Mutating a minibinder against small ribosomal subunit protein bS6

Our target was small ribosomal subunit protein bS6: MALRNYEVTYILDPTLGDDAVEGLKEKFSQNVSSAGGEIQDIKSWGKRRLAYELNGRLEGIYVTMRFDSDTGTAAELRRIMGLSDEVMRSMFVRTN

Our starting minibinder was: SEEEEEVKEFLKQEGRALGISDDEVDEILDMVDNGEDVEDIVRKTIRIFFKNGVKDFDIFIGFLLALWLVAGKKLSEEEVKKLWDEVKKEEENQ

Folding the sequences together gives this model.
């Protein structure tokens, strides 16, 4: 199994409560771990003002996650985040 | 990579929304590509923000969180705030 190093920054709808945010963080990390990847770090940066509007919002809740996975797992996570109404933006980078 | 180029384009889009030129963002990205020290990169970024009248720390943090994706290094928010306050003080004395 060839694992690559990834990092994703995702921005969540600012109206989400703390429990909903934690639930999404768990959901996305489980997508990685259940597929054989490894979570290295998950960090919430809180609600921040945005430079420009996303999904009609001027604020967003920033989360960063570093993980190791095969390319298929990372692609599936990107797809799942893209379908999630709560995720206003996600940016993925393979770091190796 | 395509992913890295996407993040770099996002950074330029953020910059333009803030009145920061593509050339100024490229100065930051050149430091990243040259492997310069993360503290120096952050100080340079703060100075570019201040030069362009951007004094919003939340927006700055959002910019850095995208920048971290292509830099591969980062500082804690506490460390960033310390640098922000230091550069702000330097500007007041000039």
């Amino acid at each position: 199994m060839a694992l690559r190093n990834y990092e994703v920054t995702y921005i969540l709808d600012p109206t989400l409560g703390d429990d909903a945010v934690e639930g999404l963080k768990e959901k996305f990390s489980q997508n990685v771990s259940s597929a054989g990847g490894e979570i290295q770090d998950i960090k919430s940066w809180g609600k921040r003002r945005l430079a420009y509007e996303l999904n009609g919002r001027l604020e967003g809740i920033y989360v960063t996650m570093r993980f190791d996975s095969d390319t298929g797992t990372a692609a599936e996570l990107r797809r799942i985040m893209g379908l999630s109404d709560e995720v206003m933006r996600s940016m993925f980078v393979r770091t190796n | 990579s395509e992913e890295e180029e996407e993040v770099k384009e996002f950074l330029k889009q953020e910059g333009r929304a803030l009145g920061i030129s593509d050339d100024e963002v490229d100065e930051i990205l050149d430091m990243v590509d040259n492997g310069e020290d993360v503290e120096d990169i952050v100080r340079k970024t703060i100075r570019i923000f201040f030069k362009n009248g951007v004094k919003d720390f939340d927006i700055f943090i959002g910019f850095l969180l995208a920048l971290w994706l292509v830099a591969g290094k980062k500082l804690s928010e506490e460390e960033v705030k310390k640098l922000w306050d230091e550069v702000k003080k330097e500007e007041e004395n000039q």

All structures and effects on binding described here were computed, not measured.

We began with I61F, and the complex with the binder bearing this mutation was predicted to be tighter than the starting one. Ile61, in the binder's fourth helix, had rested against the target's Arg48. Phenylalanine kept that contact and also reached the target's Trp45. The extra packing may have helped, as may replacing isoleucine, which branches close to the backbone and can fit awkwardly in a helix. I61F was kept, and this design became the baseline, the best so far.

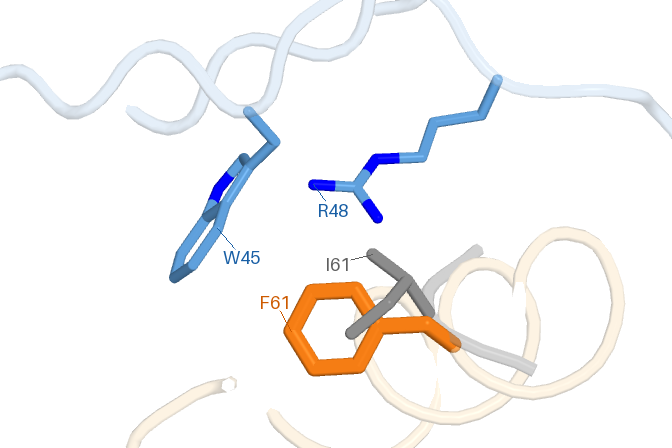
I61F beside target Trp45 and Arg48, with the old side chain in gray, the new one in orange and target residues in blue. The close-ups each come from a single predicted structure, whose polar contacts are dashed; a bond that most other predictions lack is treated as absent in the text.

In the second trial, E77Q in the binder was expected to lower affinity for the target sharply. Glu77, in the fifth helix, had formed a salt bridge with the target's Arg48. Glutamine, nearly the same shape but neutral, still made a hydrogen bond to that arginine. This suggested that the negative charge itself mattered, and Glu77 stayed.

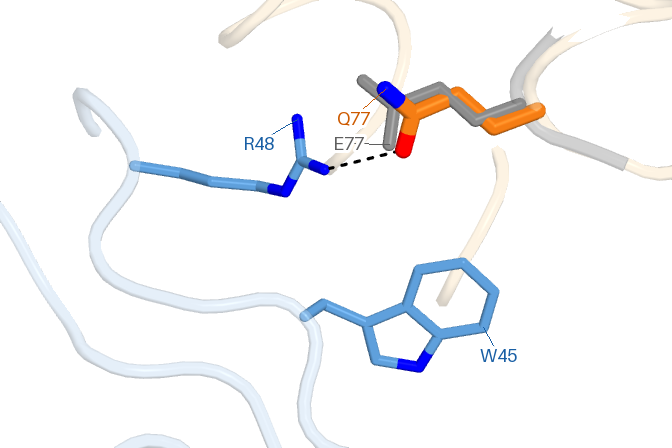
E77Q with target Trp45 and Arg48.

The third trial combined E3D, Q13K and K74Y, and this variant was predicted to bind more tightly than the baseline. In the binder's first helix, Glu3 had lain against the target's Phe92 and Val93; the shorter Asp3 kept Phe92 and formed a salt bridge with the target's Arg78, which lost its pairing with the binder's Glu6. Lys13 leaned on the target's Tyr52 as glutamine had, though without the hydrogen bond. In a binder loop, Lys74 had lacked a steady partner, whereas Tyr74 lay against the target's Lys43 and hydrogen-bonded to it.

Elsewhere, the binder's Val7 gained contact with the target's Met91, and its Phe10 with Tyr52. This trial alone could not tell us which mutation helped. All three joined I61F in the baseline.

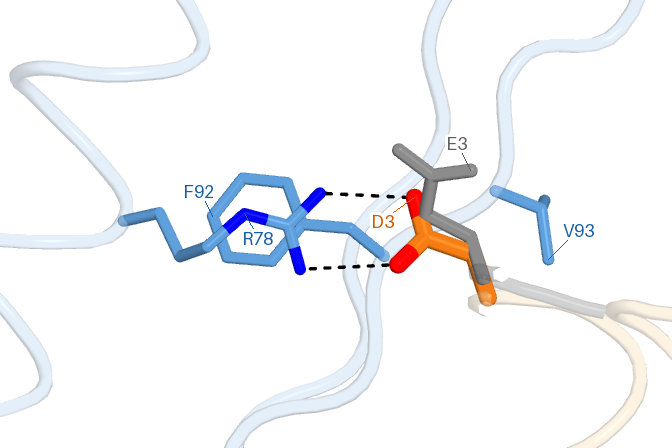
E3D with target Arg78, Phe92 and Val93.

With L65S swapped in, the binder ended up much weaker in the prediction. Leu65, in the fourth helix, had nestled against Trp45 and Tyr62, aromatic residues on the target's strands. Serine reached only Tyr62. A small polar side chain probably left this greasy patch poorly covered, and the mutation was dropped.

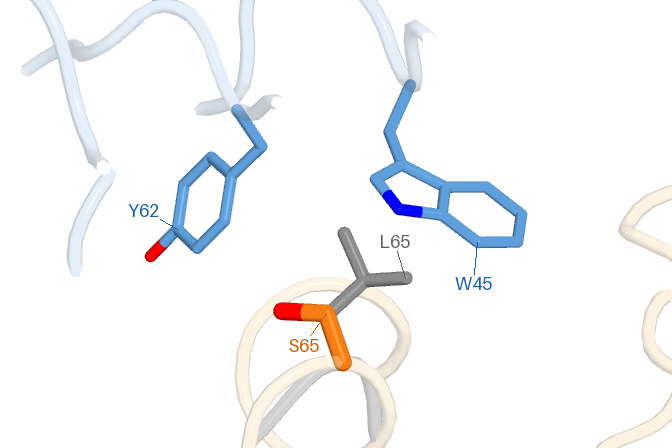
L65S with target Trp45 and Tyr62.

Next came L69A, whose modelled complex was far looser than the baseline's. One helical turn beyond Leu65, the binder's Leu69 had spanned Glu7, Thr9, Met91 and Val93 on the target's strands. Alanine only grazed Glu7 and Val93. Since alanine suits helices well, lost packing was the likelier explanation than a damaged fold. Leu69 stayed.

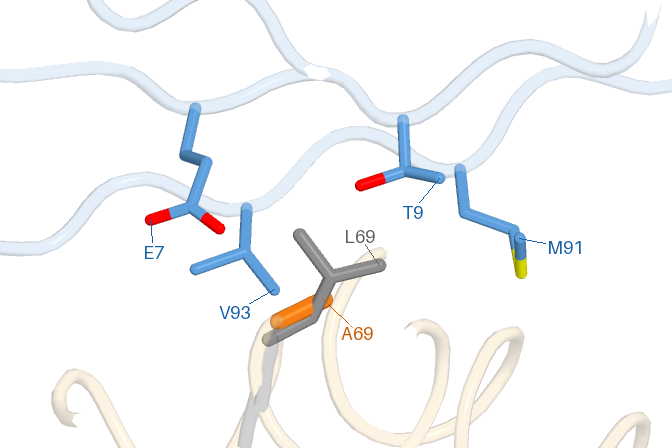
L69A with target Glu7, Thr9, Met91 and Val93.

Together, E4I, A17E and I59E were expected to reduce affinity greatly. In the binder's first helix little changed: position 4 still only brushed the target's Val93, and position 17 still met its Tyr52. In the fourth helix, Ile59 had lain along the target's Arg49, Leu50 and Ala51, but glutamate kept only Arg49, with no salt bridge. The binder's Val7 also lost the target's Met91, and Phe10 lost Tyr52. Placing a charge against nonpolar loop residues was a plausible cause, though the mutations were not separated. None was kept.

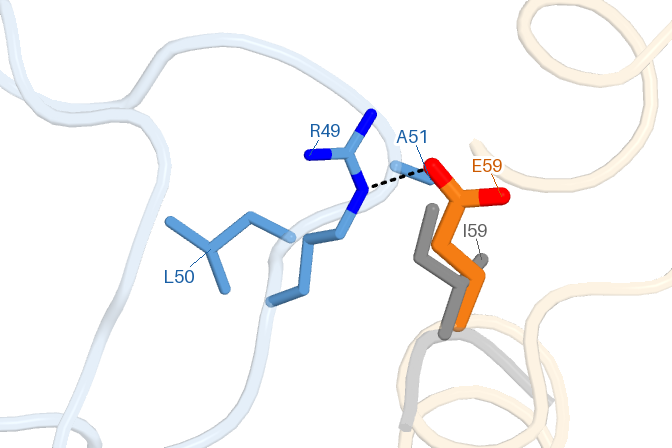
I59E with target Arg49, Leu50 and Ala51.

The variant carrying D3F, L65Y and L69I was predicted to bind far less tightly than the baseline. It could not be placed reliably on the target, so we had no new contacts to interpret. It removed the charge that had paired with the target's Arg78, put a bulkier residue where leucine had met Trp45 and Tyr62, and reshaped the side chain facing Met91 and Val93. Any of these might have hurt, and the baseline stood.

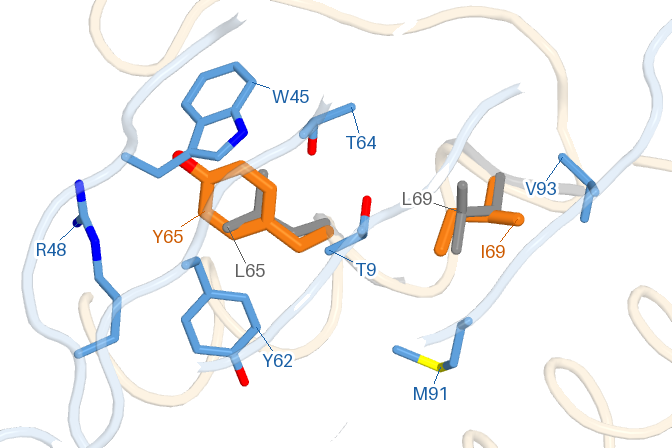
L65Y and L69I, laid onto the earlier design's pose, with target residues including Trp45, Tyr62, Met91 and Val93.

Swapping in L65P gave a much weaker predicted binder. Proline still touched the target's Trp45 and Tyr62, but contacts shifted around it. The binder's Ile59 lost the target's Leu50 and Ala51, while its Ala17 picked up Ala51 and its Trp68 picked up Trp45. Proline cannot donate a backbone hydrogen bond, so it may have distorted the fourth helix. Serine here had also cost Ile59 its contact with Leu50, suggesting that Leu65 helped seat this whole stretch. The leucine was retained.

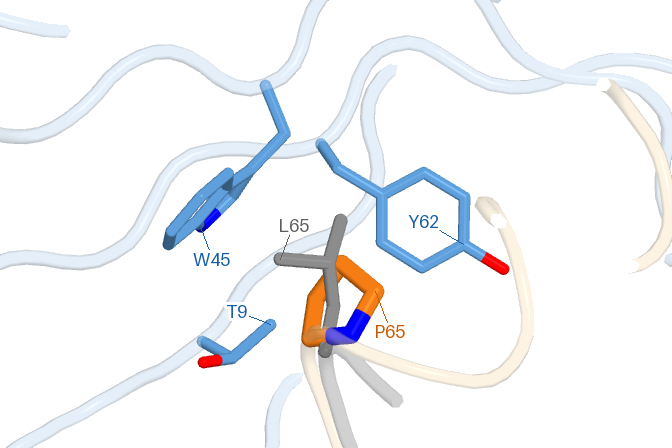
L65P with target Thr9, Trp45 and Tyr62.

In the ninth trial, the complex bearing Y74G was computed to be about as tight as the baseline's. Glycine gave up both the hydrogen bond and the packing with the target's Lys43, leaving this loop position without a steady partner. Those contacts apparently contributed little. With no gain from the change, Tyr74 stayed.

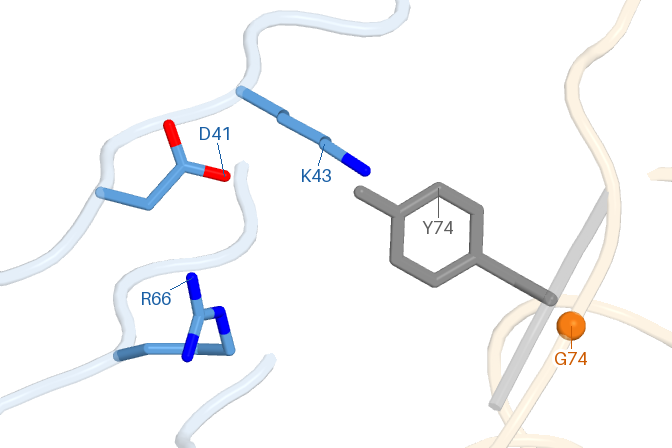
Y74G with target Asp41, Lys43 and Arg66.

Y74K in the binder was expected to leave affinity essentially intact. The restored lysine lost the contacts with the target's Lys43 and sat near its Arg66, positive beside positive, with no evident penalty. The baseline did not change, but because this undid just one mutation from the third trial, it suggested that the earlier gain had come from E3D, Q13K or both.

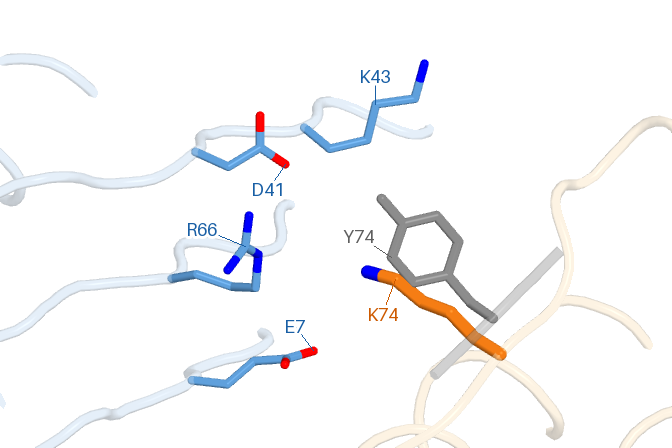
Y74K with target Glu7, Asp41, Lys43 and Arg66.

The Y74D variant was predicted to bind about as well as the baseline. Aspartate only skimmed the target's Lys43, forming no salt bridge despite the opposite charges. An aromatic ring, glycine and either charge had now fared alike, so this loop position probably bore little of the load. Again Tyr74 remained.

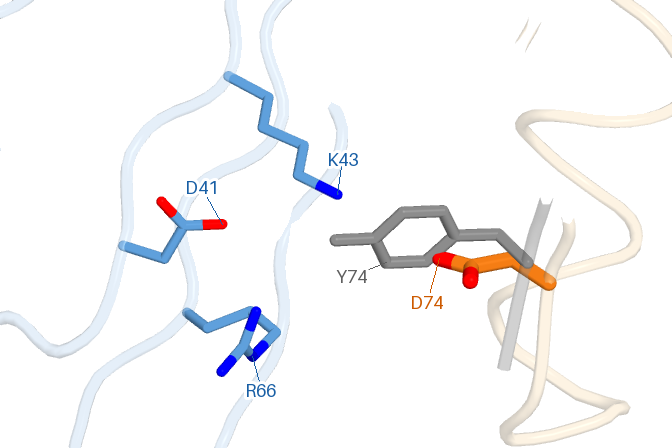
Y74D with target Asp41, Lys43 and Arg66.

With L69V in place, the design ended up a weaker binder in the calculation. Valine held on to the target's Met91 and Val93 but no longer reached Glu7 and Thr9. The loss was clear, though smaller than with alanine, which suggested that this site needed leucine's reach and shape as well as a nonpolar surface. The mutation was set aside.

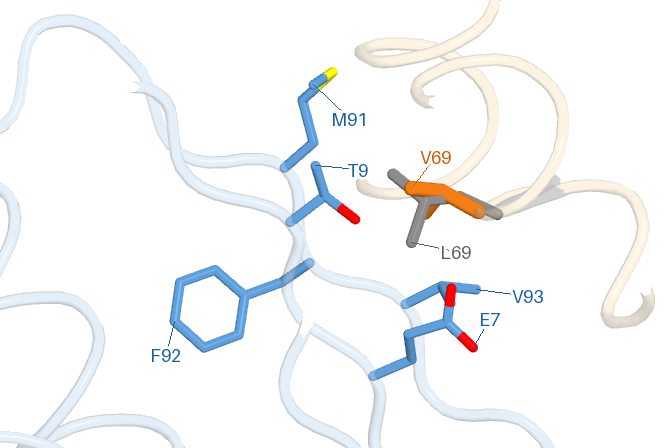
L69V with target Glu7, Thr9, Met91, Phe92 and Val93.

For E6D, the modelled complex was much the same in strength as the baseline's. The binder's Glu6, in the first helix, had by now paired with the target's Arg89, and aspartate preserved that salt bridge. Arginine's long, flexible side chain could presumably accommodate the shorter acid. Glu6 was kept.

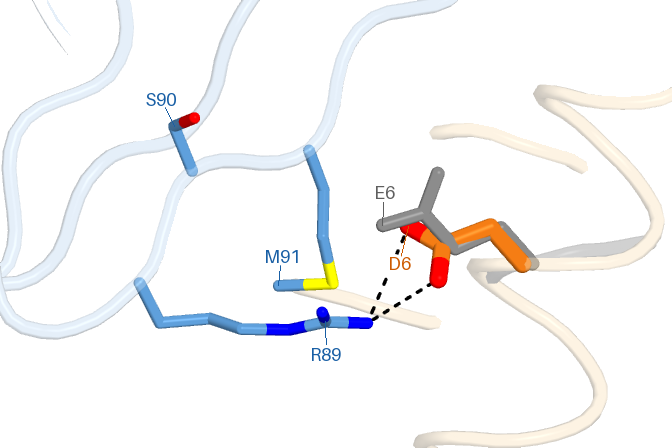
E6D with target Arg89, Ser90 and Met91.

E6I, F10Y and E14D, all in the first helix, were together expected to leave affinity about where it was. Ile6 lost the salt bridge with the target's Arg89, but Asp14 formed one, keeping Glu14's contact with the target's Ala51 while giving up Tyr52. Tyr10 lay against Arg89 and Met91 as phenylalanine had, but also lost Tyr52, and the binder's Val7 came away from Met91. The new salt bridge may have compensated for the old one. None of these mutations was carried forward.

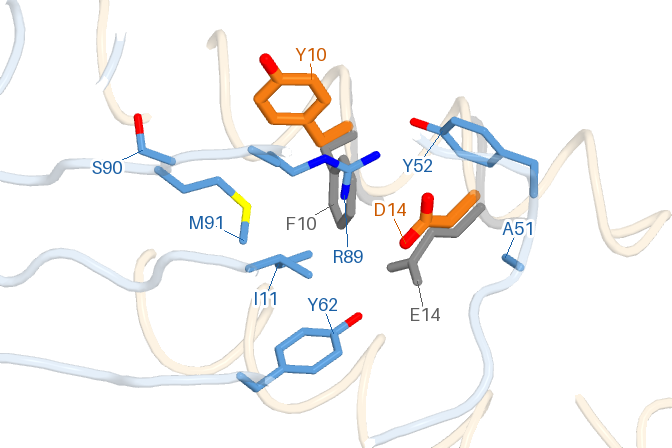
F10Y and E14D with target residues including Ala51, Tyr52, Arg89 and Met91.

The E4D, V7T and L69F variant was predicted to bind far less tightly than the baseline. Beforehand, the binder's Glu4 had just brushed the target's Val93, and its Val7 had rested on the target's Met91, while Leu69 had covered the target's Glu7, Thr9, Met91 and Val93. No trustworthy arrangement of the new complex emerged, so contacts could not explain the result. Phenylalanine may have been too bulky for leucine's place, but the other mutations could also have contributed. All three were dropped.

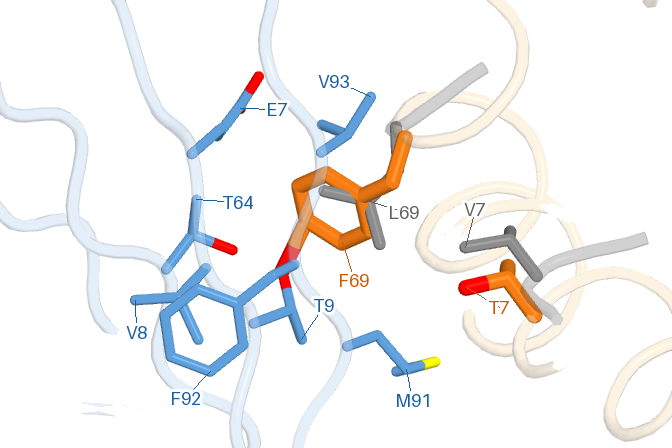
L69F and V7T with target residues including Glu7, Thr9, Met91 and Val93.

With E6D, E14Q and F61L swapped in, the binder was predicted to hold the target about as tightly as the baseline did. Asp6 again paired with the target's Arg89, and Gln14 rested on its Ala51 and Tyr52 just as glutamate had. Leu61 kept the target's Arg48 but lost Trp45. Unless the other mutations masked a cost, an aromatic ring at position 61 was therefore not essential, and the contacts alone did not explain why leucine seemed to do better than the original isoleucine. The baseline stayed as it was.

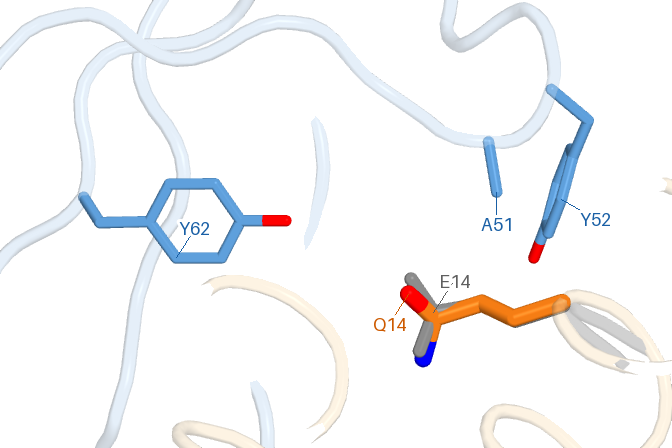
E14Q with target Ala51, Tyr52 and Tyr62.

The best design overall was thus the one from the third trial, carrying E3D, Q13K, I61F and K74Y. It was predicted to bind far better than the starting design, with a confidently modelled interface.

Its sequence was: SEDEEEVKEFLKKEGRALGISDDEVDEILDMVDNGEDVEDIVRKTIRIFFKNGVKDFDIFFGFLLALWLVAGKYLSEEEVKKLWDEVKKEEENQ

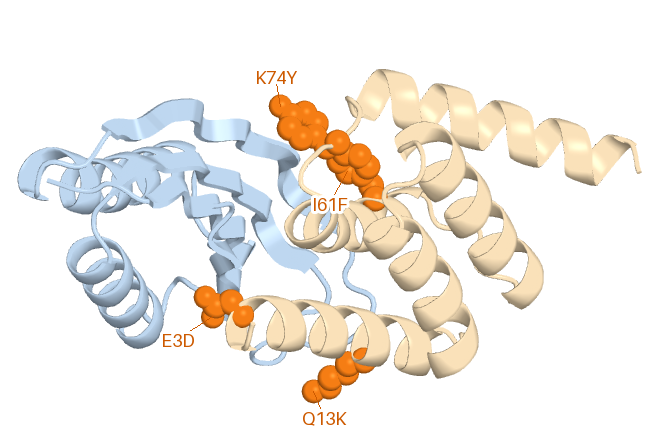
The whole final complex, with the target in pale blue, the binder in pale orange and the side chains that differ from the start as orange spheres.

Against this target, the predictions favored a binder with a well-fitted nonpolar face on its fourth helix. Leucine did best at position 65, against the target's Trp45 and Tyr62, and at position 69, across its Glu7, Thr9, Met91 and Val93. Phenylalanine, or probably leucine, suited position 61. The predictions also favored a negative charge at position 77, opposite the target's Arg48, where a neutral hydrogen bond was a poor substitute.

In the binder's first helix, Asp3 and Lys13 were favored together, though their contributions were never separated. Position 6 accepted either acid, and loop position 74 tolerated everything tried. The changes to avoid, by these predictions, were neutralizing Glu77, shrinking Leu69, and putting serine or proline at position 65. A charge at position 59 and aromatic rings at 65 or 69 also looked risky, although each was seen only alongside other mutations.